# Editing a nanobody against YybR

The target is YybR, a putative bacterial transcriptional regulator of the helix-turn-helix type. The site addressed here spans parts of its helices, strands and connecting loops, and the binder is a nanobody (VHH).

Target sequence, possibly one domain of the protein: MDDNLSLFGKCPVTTAQKVISGKWAIVIFYNLYSGTKRFGELQKLIPGITQAMLTSQLRSLEGYGLINRVVYPEVPPKVEYSLTEIGNKFIPVLKSLENWGSEYISYIKSEKK

Starting nanobody: QVQLQESGGGLVQAGGSLRLSCAASGSTSSILTMGWYRQAPGKEREQVAGINDYDFTYYADSVKGRFTISRDNDTVYLQMNSLKPEDTAVYYCAAEAVSRRNPRRTERYWGQGTQVTVSS

The two are predicted to dock like this:
Amino acid sequence: MDDNLSLFGKCPVTTAQKVISGKWAIVIFYNLYSGTKRFGELQKLIPGITQAMLTSQLRSLEGYGLINRVVYPEVPPKVEYSLTEIGNKFIPVLKSLENWGSEYISYIKSEKK
Amino acid sequence: QVQLQESGGGLVQAGGSLRLSCAASGSTSSILTMGWYRQAPGKEREQVAGINDYDFTYYADSVKGRFTISRDNDTVYLQMNSLKPEDTAVYYCAAEAVSRRNPRRTERYWGQGTQVTVSS
Repeated sequence: MDDNLSLFGKCPVTTAQKVISGKWAIVIFYNLYSGTKRFGELQKLIPGITQAMLTSQLRSLEGYGLINRVVYPEVPPKVEYSLTEIGNKFIPVLKSLENWGSEYISYIKSEKK
Repeated sequence: QVQLQESGGGLVQAGGSLRLSCAASGSTSSILTMGWYRQAPGKEREQVAGINDYDFTYYADSVKGRFTISRDNDTVYLQMNSLKPEDTAVYYCAAEAVSRRNPRRTERYWGQGTQVTVSS
């Protein structure tokens, strides 16, 4: 962990911004709030994400303790992702963002007329 | 540490309705999500519906508008209306709960499955 994080960690908003700052972090949460997903499922549910980017984003969220990664010893191995308890507490924030996003989409549509 | 008991499956005519129930017991305060999955012969198990501990719901596109998930305490229901032959599958209740051994992790628990058969 970078020592600079401890300074920002004292401001809750700055801390929240840091942990969800990845380009795809919020969208990954959106696809996990209903339960466990496999890597391939997440990639199909998130248009435009590359395998490399999904891997990177999942590692970051796992490193912050926000998601679980479970490997089942099958052939080929099955890898599944789910929210941790603290990751799950983001769900009300996610739903508020979704609501605001809908309002913003309506606003943008009215500006183009 | 979480046990799931399913009920309500059976045979029904196309267009009919069934209501599945799943009662959770054990360490139920640790449950973060509950939901229903289904597995048709030769297919992989797929999530049909889910409900989290904030009561936000999820539905697969194939069942939206026909299926409704709800929760009463530690019991989750799946109301299945306008059933089609392609809904025929074994339906499994699932719960995801905080691990007692490692509270930074979650564990998934399955019910035994209940057969739903929709005849034309």

All structures and binding effects described here are computed rather than measured. Residues are numbered sequentially along each chain, not by an antibody scheme.

In the starting model, the binder's CDR2 loop lies against target Tyr33 and Ser34 and along the helix running from Asn88 to Lys95. CDR3 reaches target Thr36, Asn68, Glu80 and Glu85, among others, while CDR1 and the framework add further contacts. Each design is made from the running best and compared with it, beginning with the starting nanobody.

Design 1. The pair p.Asn52Val + p.Asp53Leu is predicted to bind far worse. In the binder's CDR2, Asn52 rests against target Ile91 and Asp53 hydrogen-bonds to target Asn88. Neither new side chain can form a hydrogen bond, which may matter, but the variant cannot be placed reliably and the two effects cannot be separated.

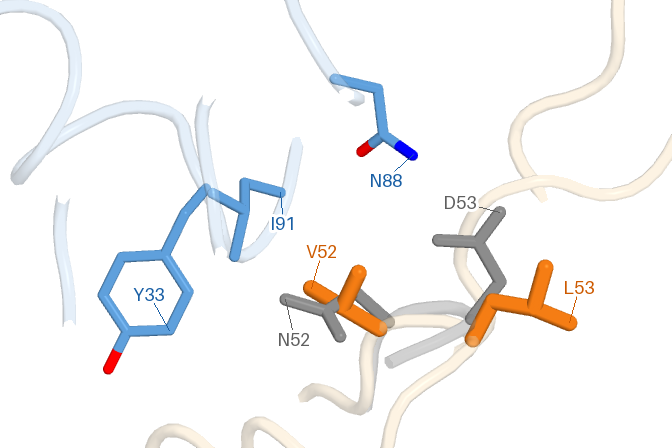
The edits p.Asn52Val + p.Asp53Leu, laid onto the earlier pose, with old side chains gray, new ones orange, and target Tyr33, Asn88 and Ile91 blue. Dashes in these pictures mark polar contacts in a single prediction; the text counts only contacts that most of the models share.

Design 2. With p.Thr33Val, predicted binding is essentially unchanged. The binder's Thr33, in CDR1, only grazes target Tyr33 and Gly35, while the similarly sized valine settles against target Ser34. The threonine hydroxyl therefore seems to contribute little. The edit is not kept.

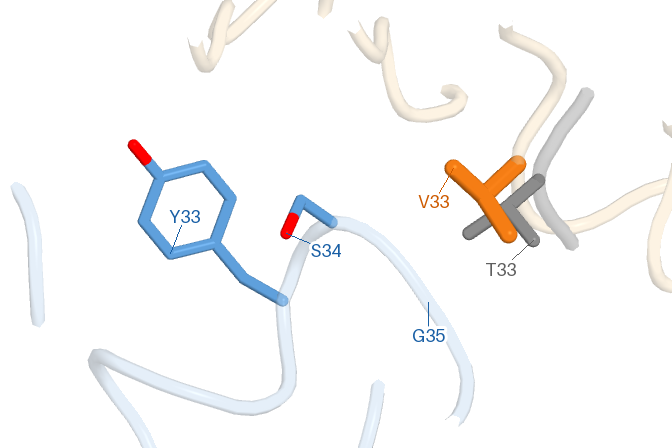
The edit p.Thr33Val beside target Tyr33, Ser34 and Gly35.

Design 3. Combining p.Tyr54His + p.Val98His brings a large predicted loss. Binder Tyr54 covers target Asn88, Lys89, Ile91 and Pro92, and binder Val98 in CDR3 leans on target Glu85. Polar histidine rings may suit these packing roles poorly, although there is no trustworthy model of the new complex to check this against.

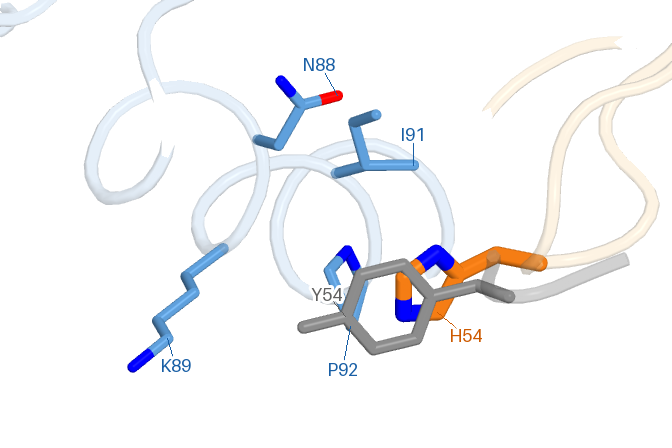
The edit p.Tyr54His with target Asn88, Lys89, Ile91 and Pro92.

Design 4. The variant p.Phe56Met + p.Glu107Ile is predicted to bind better and becomes the running best. In CDR2, Met56 keeps the phenylalanine's contacts with target Ile91 and Lys95 and adds target Tyr33, perhaps because a flexible chain can adapt to the space between them. Binder position 107 has no lasting target contact before or after, but neither edit is tested alone, so the gain belongs to the pair.

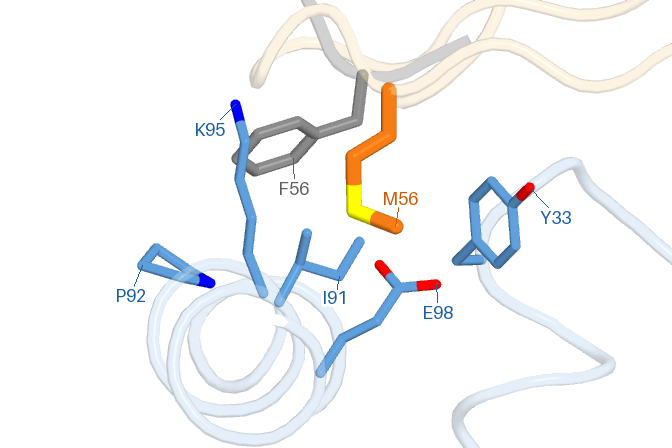
The edit p.Phe56Met among target Tyr33, Ile91, Pro92, Lys95 and Glu98.

Design 5. On its own, p.Asn52Tyr causes a large predicted loss. In the running best, binder Asn52 hydrogen-bonds to the backbone of target Tyr33 and touches target Ile91. The variant has no dependable pose, but a bulky ring probably cannot reproduce a bond that a short amide makes at close range.

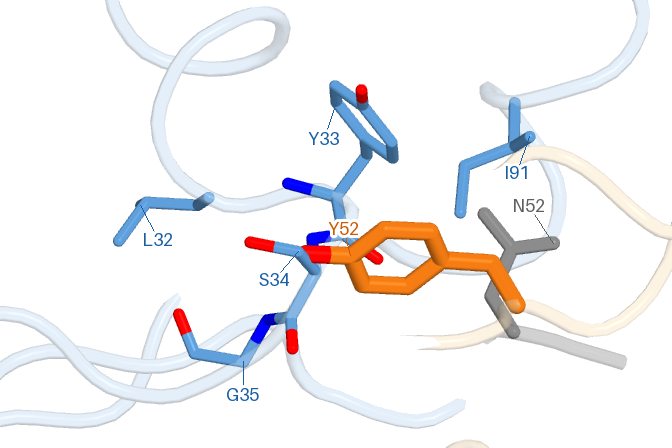
The edit p.Asn52Tyr, laid onto the earlier pose, near target Tyr33, Ser34 and Ile91.

Design 6. Together, p.Asp53Tyr + p.Tyr54Gly make predicted binding far worse. They remove the binder carboxylate that bonds to target Asn88 and the ring that covers target Asn88, Ile91 and Pro92. Glycine may also loosen CDR2. With no credible placement of the variant, it is unclear which change matters most.

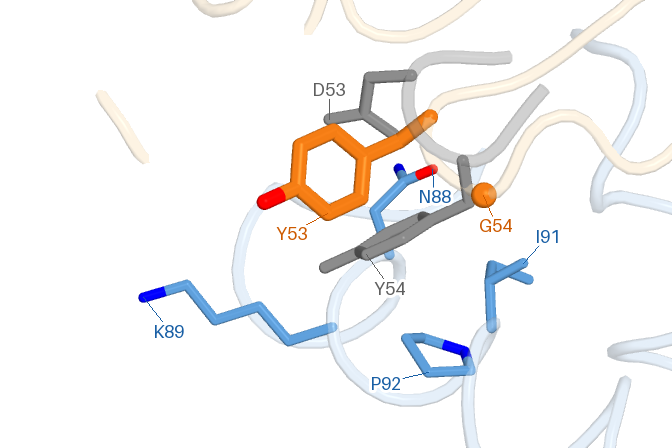
The edits p.Asp53Tyr + p.Tyr54Gly facing target Asn88, Lys89, Ile91 and Pro92.

Design 7. The edit p.Val98Asn gives a predicted loss. Where valine sits against target Glu85, asparagine merely brushes target Leu83, Thr84 and Glu85. Binder Pro103 and Arg104 pick up contacts with target Glu85 and Thr84, respectively, but binder Asn52 and Asp53 lose their hydrogen bonds to the target. A polar group here seems to shift the fit at the expense of CDR2.

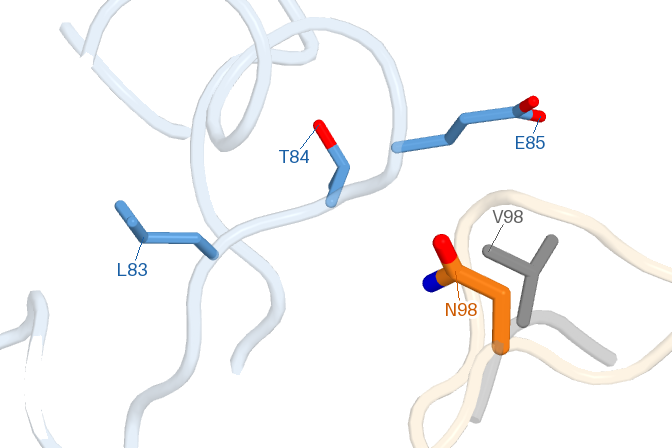
The edit p.Val98Asn next to target Leu83, Thr84 and Glu85.

Design 8. With p.Tyr54Phe + p.Arg105Lys, the nanobody is predicted to bind worse. Binder Phe54 retains the tyrosine's contacts, adds target Lys89, and bonds through its backbone to target Lys95. Binder position 105 stays marginal, near target Asn68. However, binder Asn52 loses its hold on target Tyr33 and Ile91, which may explain why two conservative edits carry a cost.

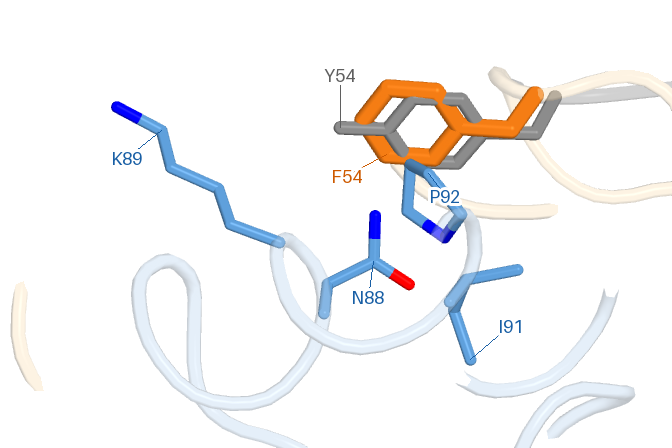
The edit p.Tyr54Phe against target Asn88, Lys89, Ile91 and Pro92.

Design 9. For p.Tyr58Trp + p.Arg104Asn, the result is a large predicted loss. Binder Tyr58 in CDR2 lies on target Tyr33 and Ser34, whereas binder Arg104 in CDR3 only skims the region around target Glu62 and Gly65. The larger indole may not fit, or the arginine's charge may be missed. The variant's pose is too uncertain to decide.

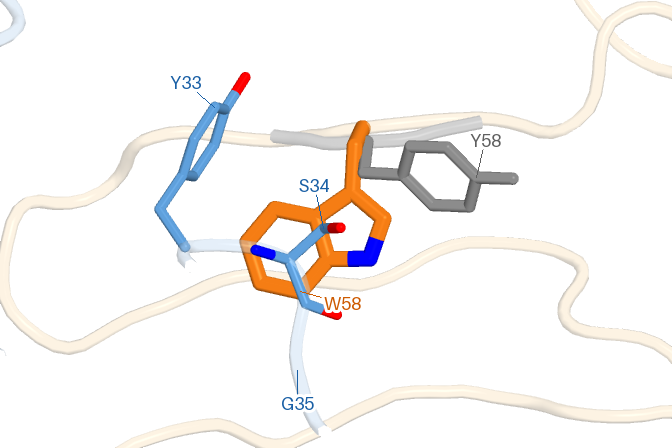
The edit p.Tyr58Trp near target Tyr33, Ser34 and Gly35.

Design 10. The single edit p.Arg108Val is predicted to bind far worse. In CDR3, Arg108 lies along target Thr36 and forms a salt bridge with target Glu80. No reliable complex emerges for valine, which has neither the reach nor the positive charge for that pairing, a likely reason for the loss.

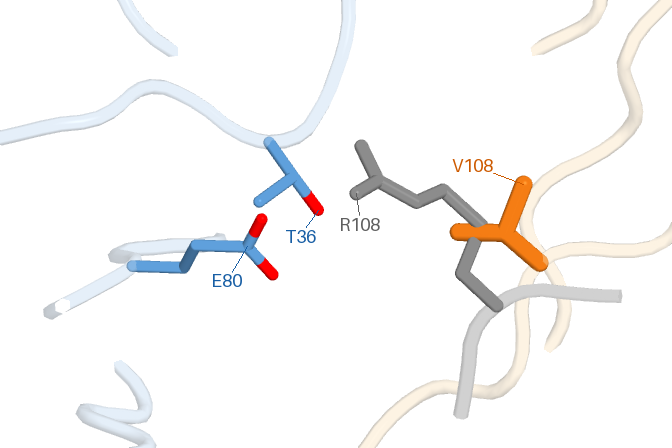
The edit p.Arg108Val with target Thr36 and Glu80.

Design 11. The pair p.Leu32Met + p.Tyr58Arg yields a predicted gain, and both edits are carried forward. In CDR1, Met32 keeps the leucine's contact with target Asn88 and extends to target Thr84. Binder Arg58 gives up target Ser34 but lies along target Tyr30, Asn31 and Tyr33, hydrogen-bonding to Asn31 and the Tyr30 backbone. A long chain tipped with hydrogen-bond donors plausibly suits this helix end, though either edit could supply the gain. Binder Asn52 also moves its packing from target Ile91 to Tyr33.

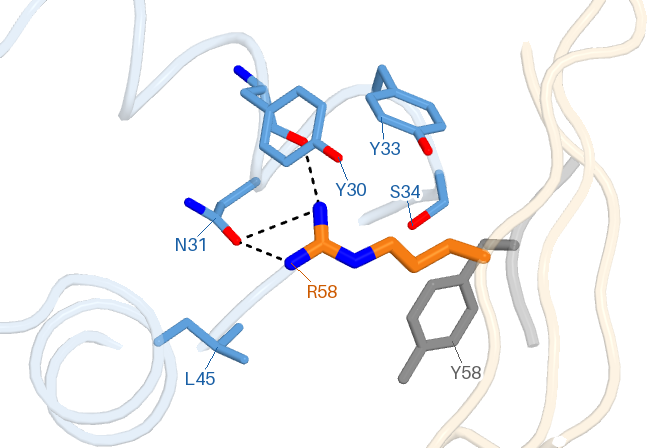
The edit p.Tyr58Arg among target Tyr30, Asn31, Tyr33, Ser34 and Leu45.

Design 12. Introducing p.Asn52Arg + p.Arg108Gly leads to a large predicted loss. The binder gives up the amide that bonds to the backbone of target Tyr33 and the arginine that pairs with target Glu80. Removing Arg108 also takes a positive charge away from nearby target Lys78, but any relief appears insufficient, and the variant cannot be positioned with confidence.

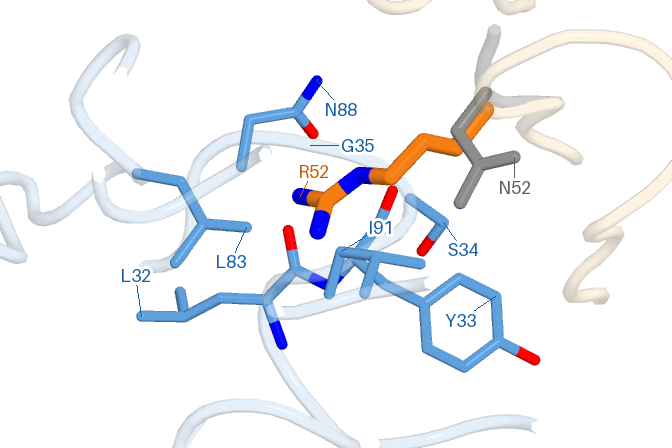
The edit p.Asn52Arg, laid onto the earlier pose, near target Tyr33, Leu83, Asn88 and Ile91.

Design 13. The combination p.Gly50Ser + p.Tyr54Met is predicted to bind worse. In CDR2, Ser50 meets target Ser34 more fully than glycine does, and Met54 still covers target Ile91 and Pro92. Yet binder Asn52 loses both its bond and its packing with target Tyr33. As in design 8, the cost may lie with this unedited neighbor.

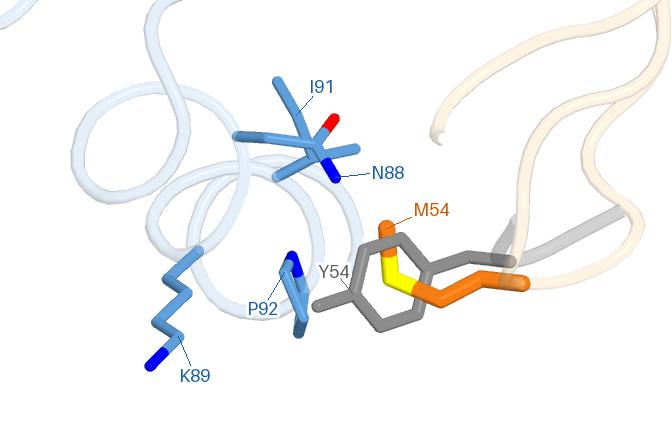
The edit p.Tyr54Met beside target Asn88, Lys89, Ile91 and Pro92.

Design 14. After p.Met56Trp, predicted binding stays about level, so methionine remains. The tryptophan keeps target Tyr33, Ile91 and Lys95, adds target Tyr30, Leu94 and Glu98, and hydrogen-bonds to Tyr33. Meanwhile, binder Asn52 shifts its packing from target Tyr33 back to Ile91. There is evidently room for a large ring, but the contacts do not explain why it brings no benefit.

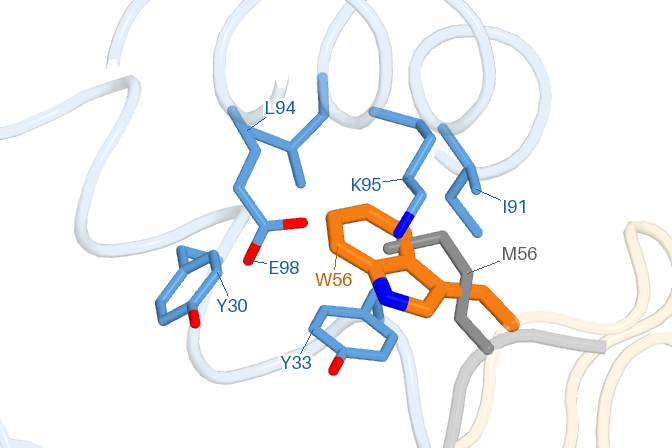
The edit p.Met56Trp among target Tyr30, Tyr33, Ile91, Leu94, Lys95 and Glu98.

Design 15. Pairing p.Tyr54Asn + p.Thr57Phe produces a predicted loss. Binder Asn54 still touches target Ile91 and Pro92 and gains a backbone bond to target Lys95. Binder position 57 bonds to target Tyr33 through its own backbone, so that link survives. Elsewhere, binder Met56 parts from target Ile91 and binder Arg108 from target Thr36, suggesting a looser fit overall.

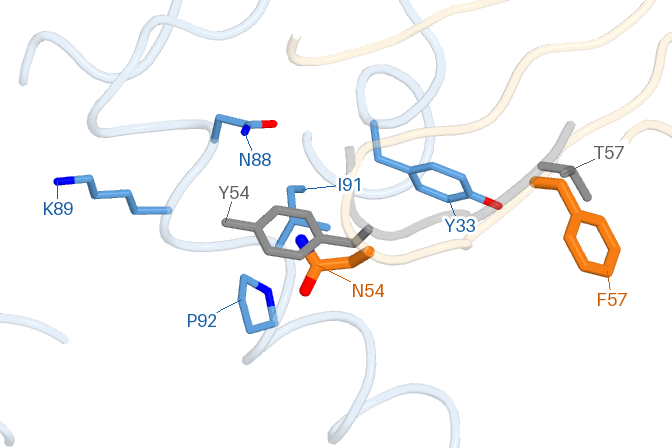
The edits p.Tyr54Asn + p.Thr57Phe with target Tyr33, Asn88, Ile91 and Pro92.

Design 16. With p.Val98Ala, the nanobody is predicted to bind better and becomes the running best. Alanine preserves the contact with target Glu85, which binder Met32 now also reaches. Binder Arg104 gains a hydrogen bond to the backbone of target Glu62, and the backbone of binder Thr106 gains one to target Asn68. A small nonpolar side chain may let CDR3 settle in a way that valine and asparagine do not.

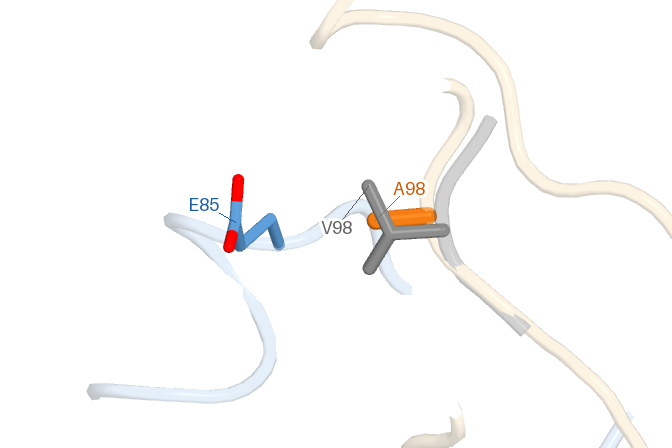
The edit p.Val98Ala next to target Glu85.

Design 17. For p.Arg108Ala, the outcome is a predicted loss. Alanine keeps neither the packing with target Thr36 nor the salt bridge to target Glu80, and binder Thr106 loses its backbone bond to target Asn68. This agrees with designs 10 and 12 in suggesting that arginine's length and charge matter here.

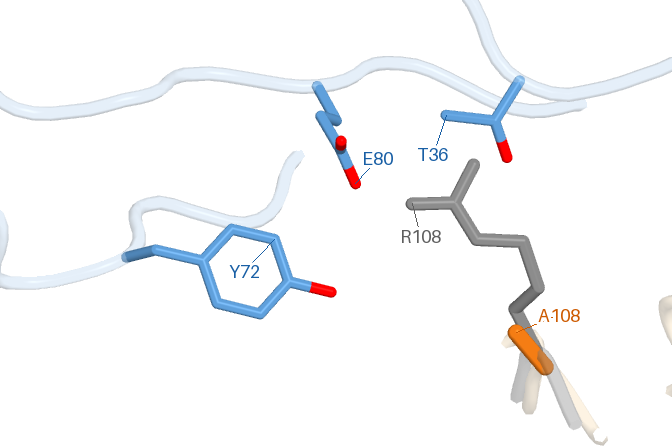
The edit p.Arg108Ala near target Thr36, Tyr72 and Glu80.

Design 18. The edit p.Thr33Asn makes no clear difference to predicted binding and is not kept. Both binder side chains rest on target Ser34. Binder Asn52 loses its bond to target Tyr33, and binder Thr106 its backbone bond to target Asn68, so a missing modelled hydrogen bond does not always signal a loss.

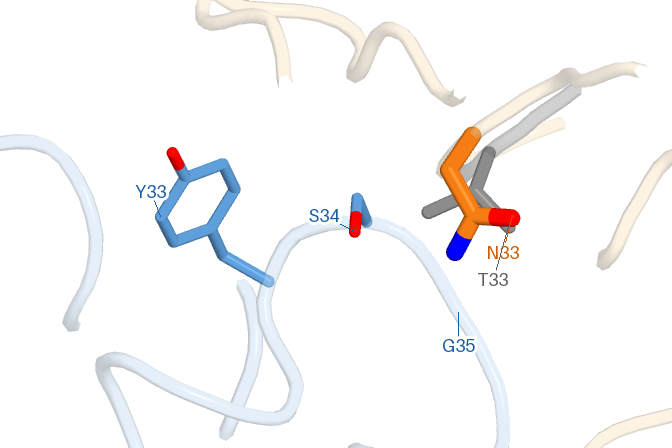
The edit p.Thr33Asn beside target Tyr33, Ser34 and Gly35.

The overall best is design 16, which carries p.Leu32Met + p.Phe56Met + p.Tyr58Arg + p.Val98Ala + p.Glu107Ile. It is predicted to bind far better than the starting nanobody, with moderate confidence in the modelled interface.

Final sequence: QVQLQESGGGLVQAGGSLRLSCAASGSTSSIMTMGWYRQAPGKEREQVAGINDYDMTRYADSVKGRFTISRDNDTVYLQMNSLKPEDTAVYYCAAEAASRRNPRRTIRYWGQGTQVTVSS

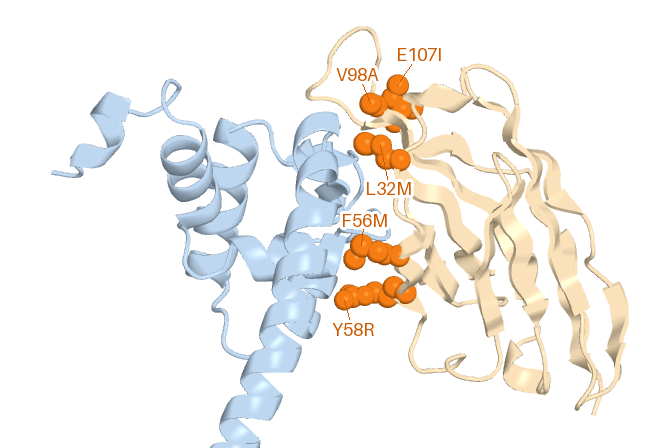
The whole final complex, with the target pale blue, the binder pale orange, and side chains that differ from the start as orange spheres.

Against YybR, the predictions favor a binder whose CDR2 bridges target Tyr33 and the helix around Ile91. That means a compact polar Asn52, with Asp53 bonding to target Asn88 and Tyr54 covering target Ile91 and Pro92. Every design altering one of these three binder residues shows a predicted loss, although only position 52 is tested alone. Binder position 56 accepts methionine or tryptophan about equally. Binder Arg58, reaching target Tyr30 and Asn31, is favored together with Met32 in CDR1, where position 33 tolerates threonine, valine or asparagine.

In CDR3, the predictions favor a small nonpolar residue at position 98, against target Glu85, and a long, positive Arg108 for target Glu80. Binder Glu96 bonds to target Thr36, and framework Glu44 and Gln47 engage target Arg38 and Lys37, though none of the three is tested by an edit. The changes to avoid, by these predictions, are bulk at binder position 52, polar replacements at 98, and short uncharged side chains at 108.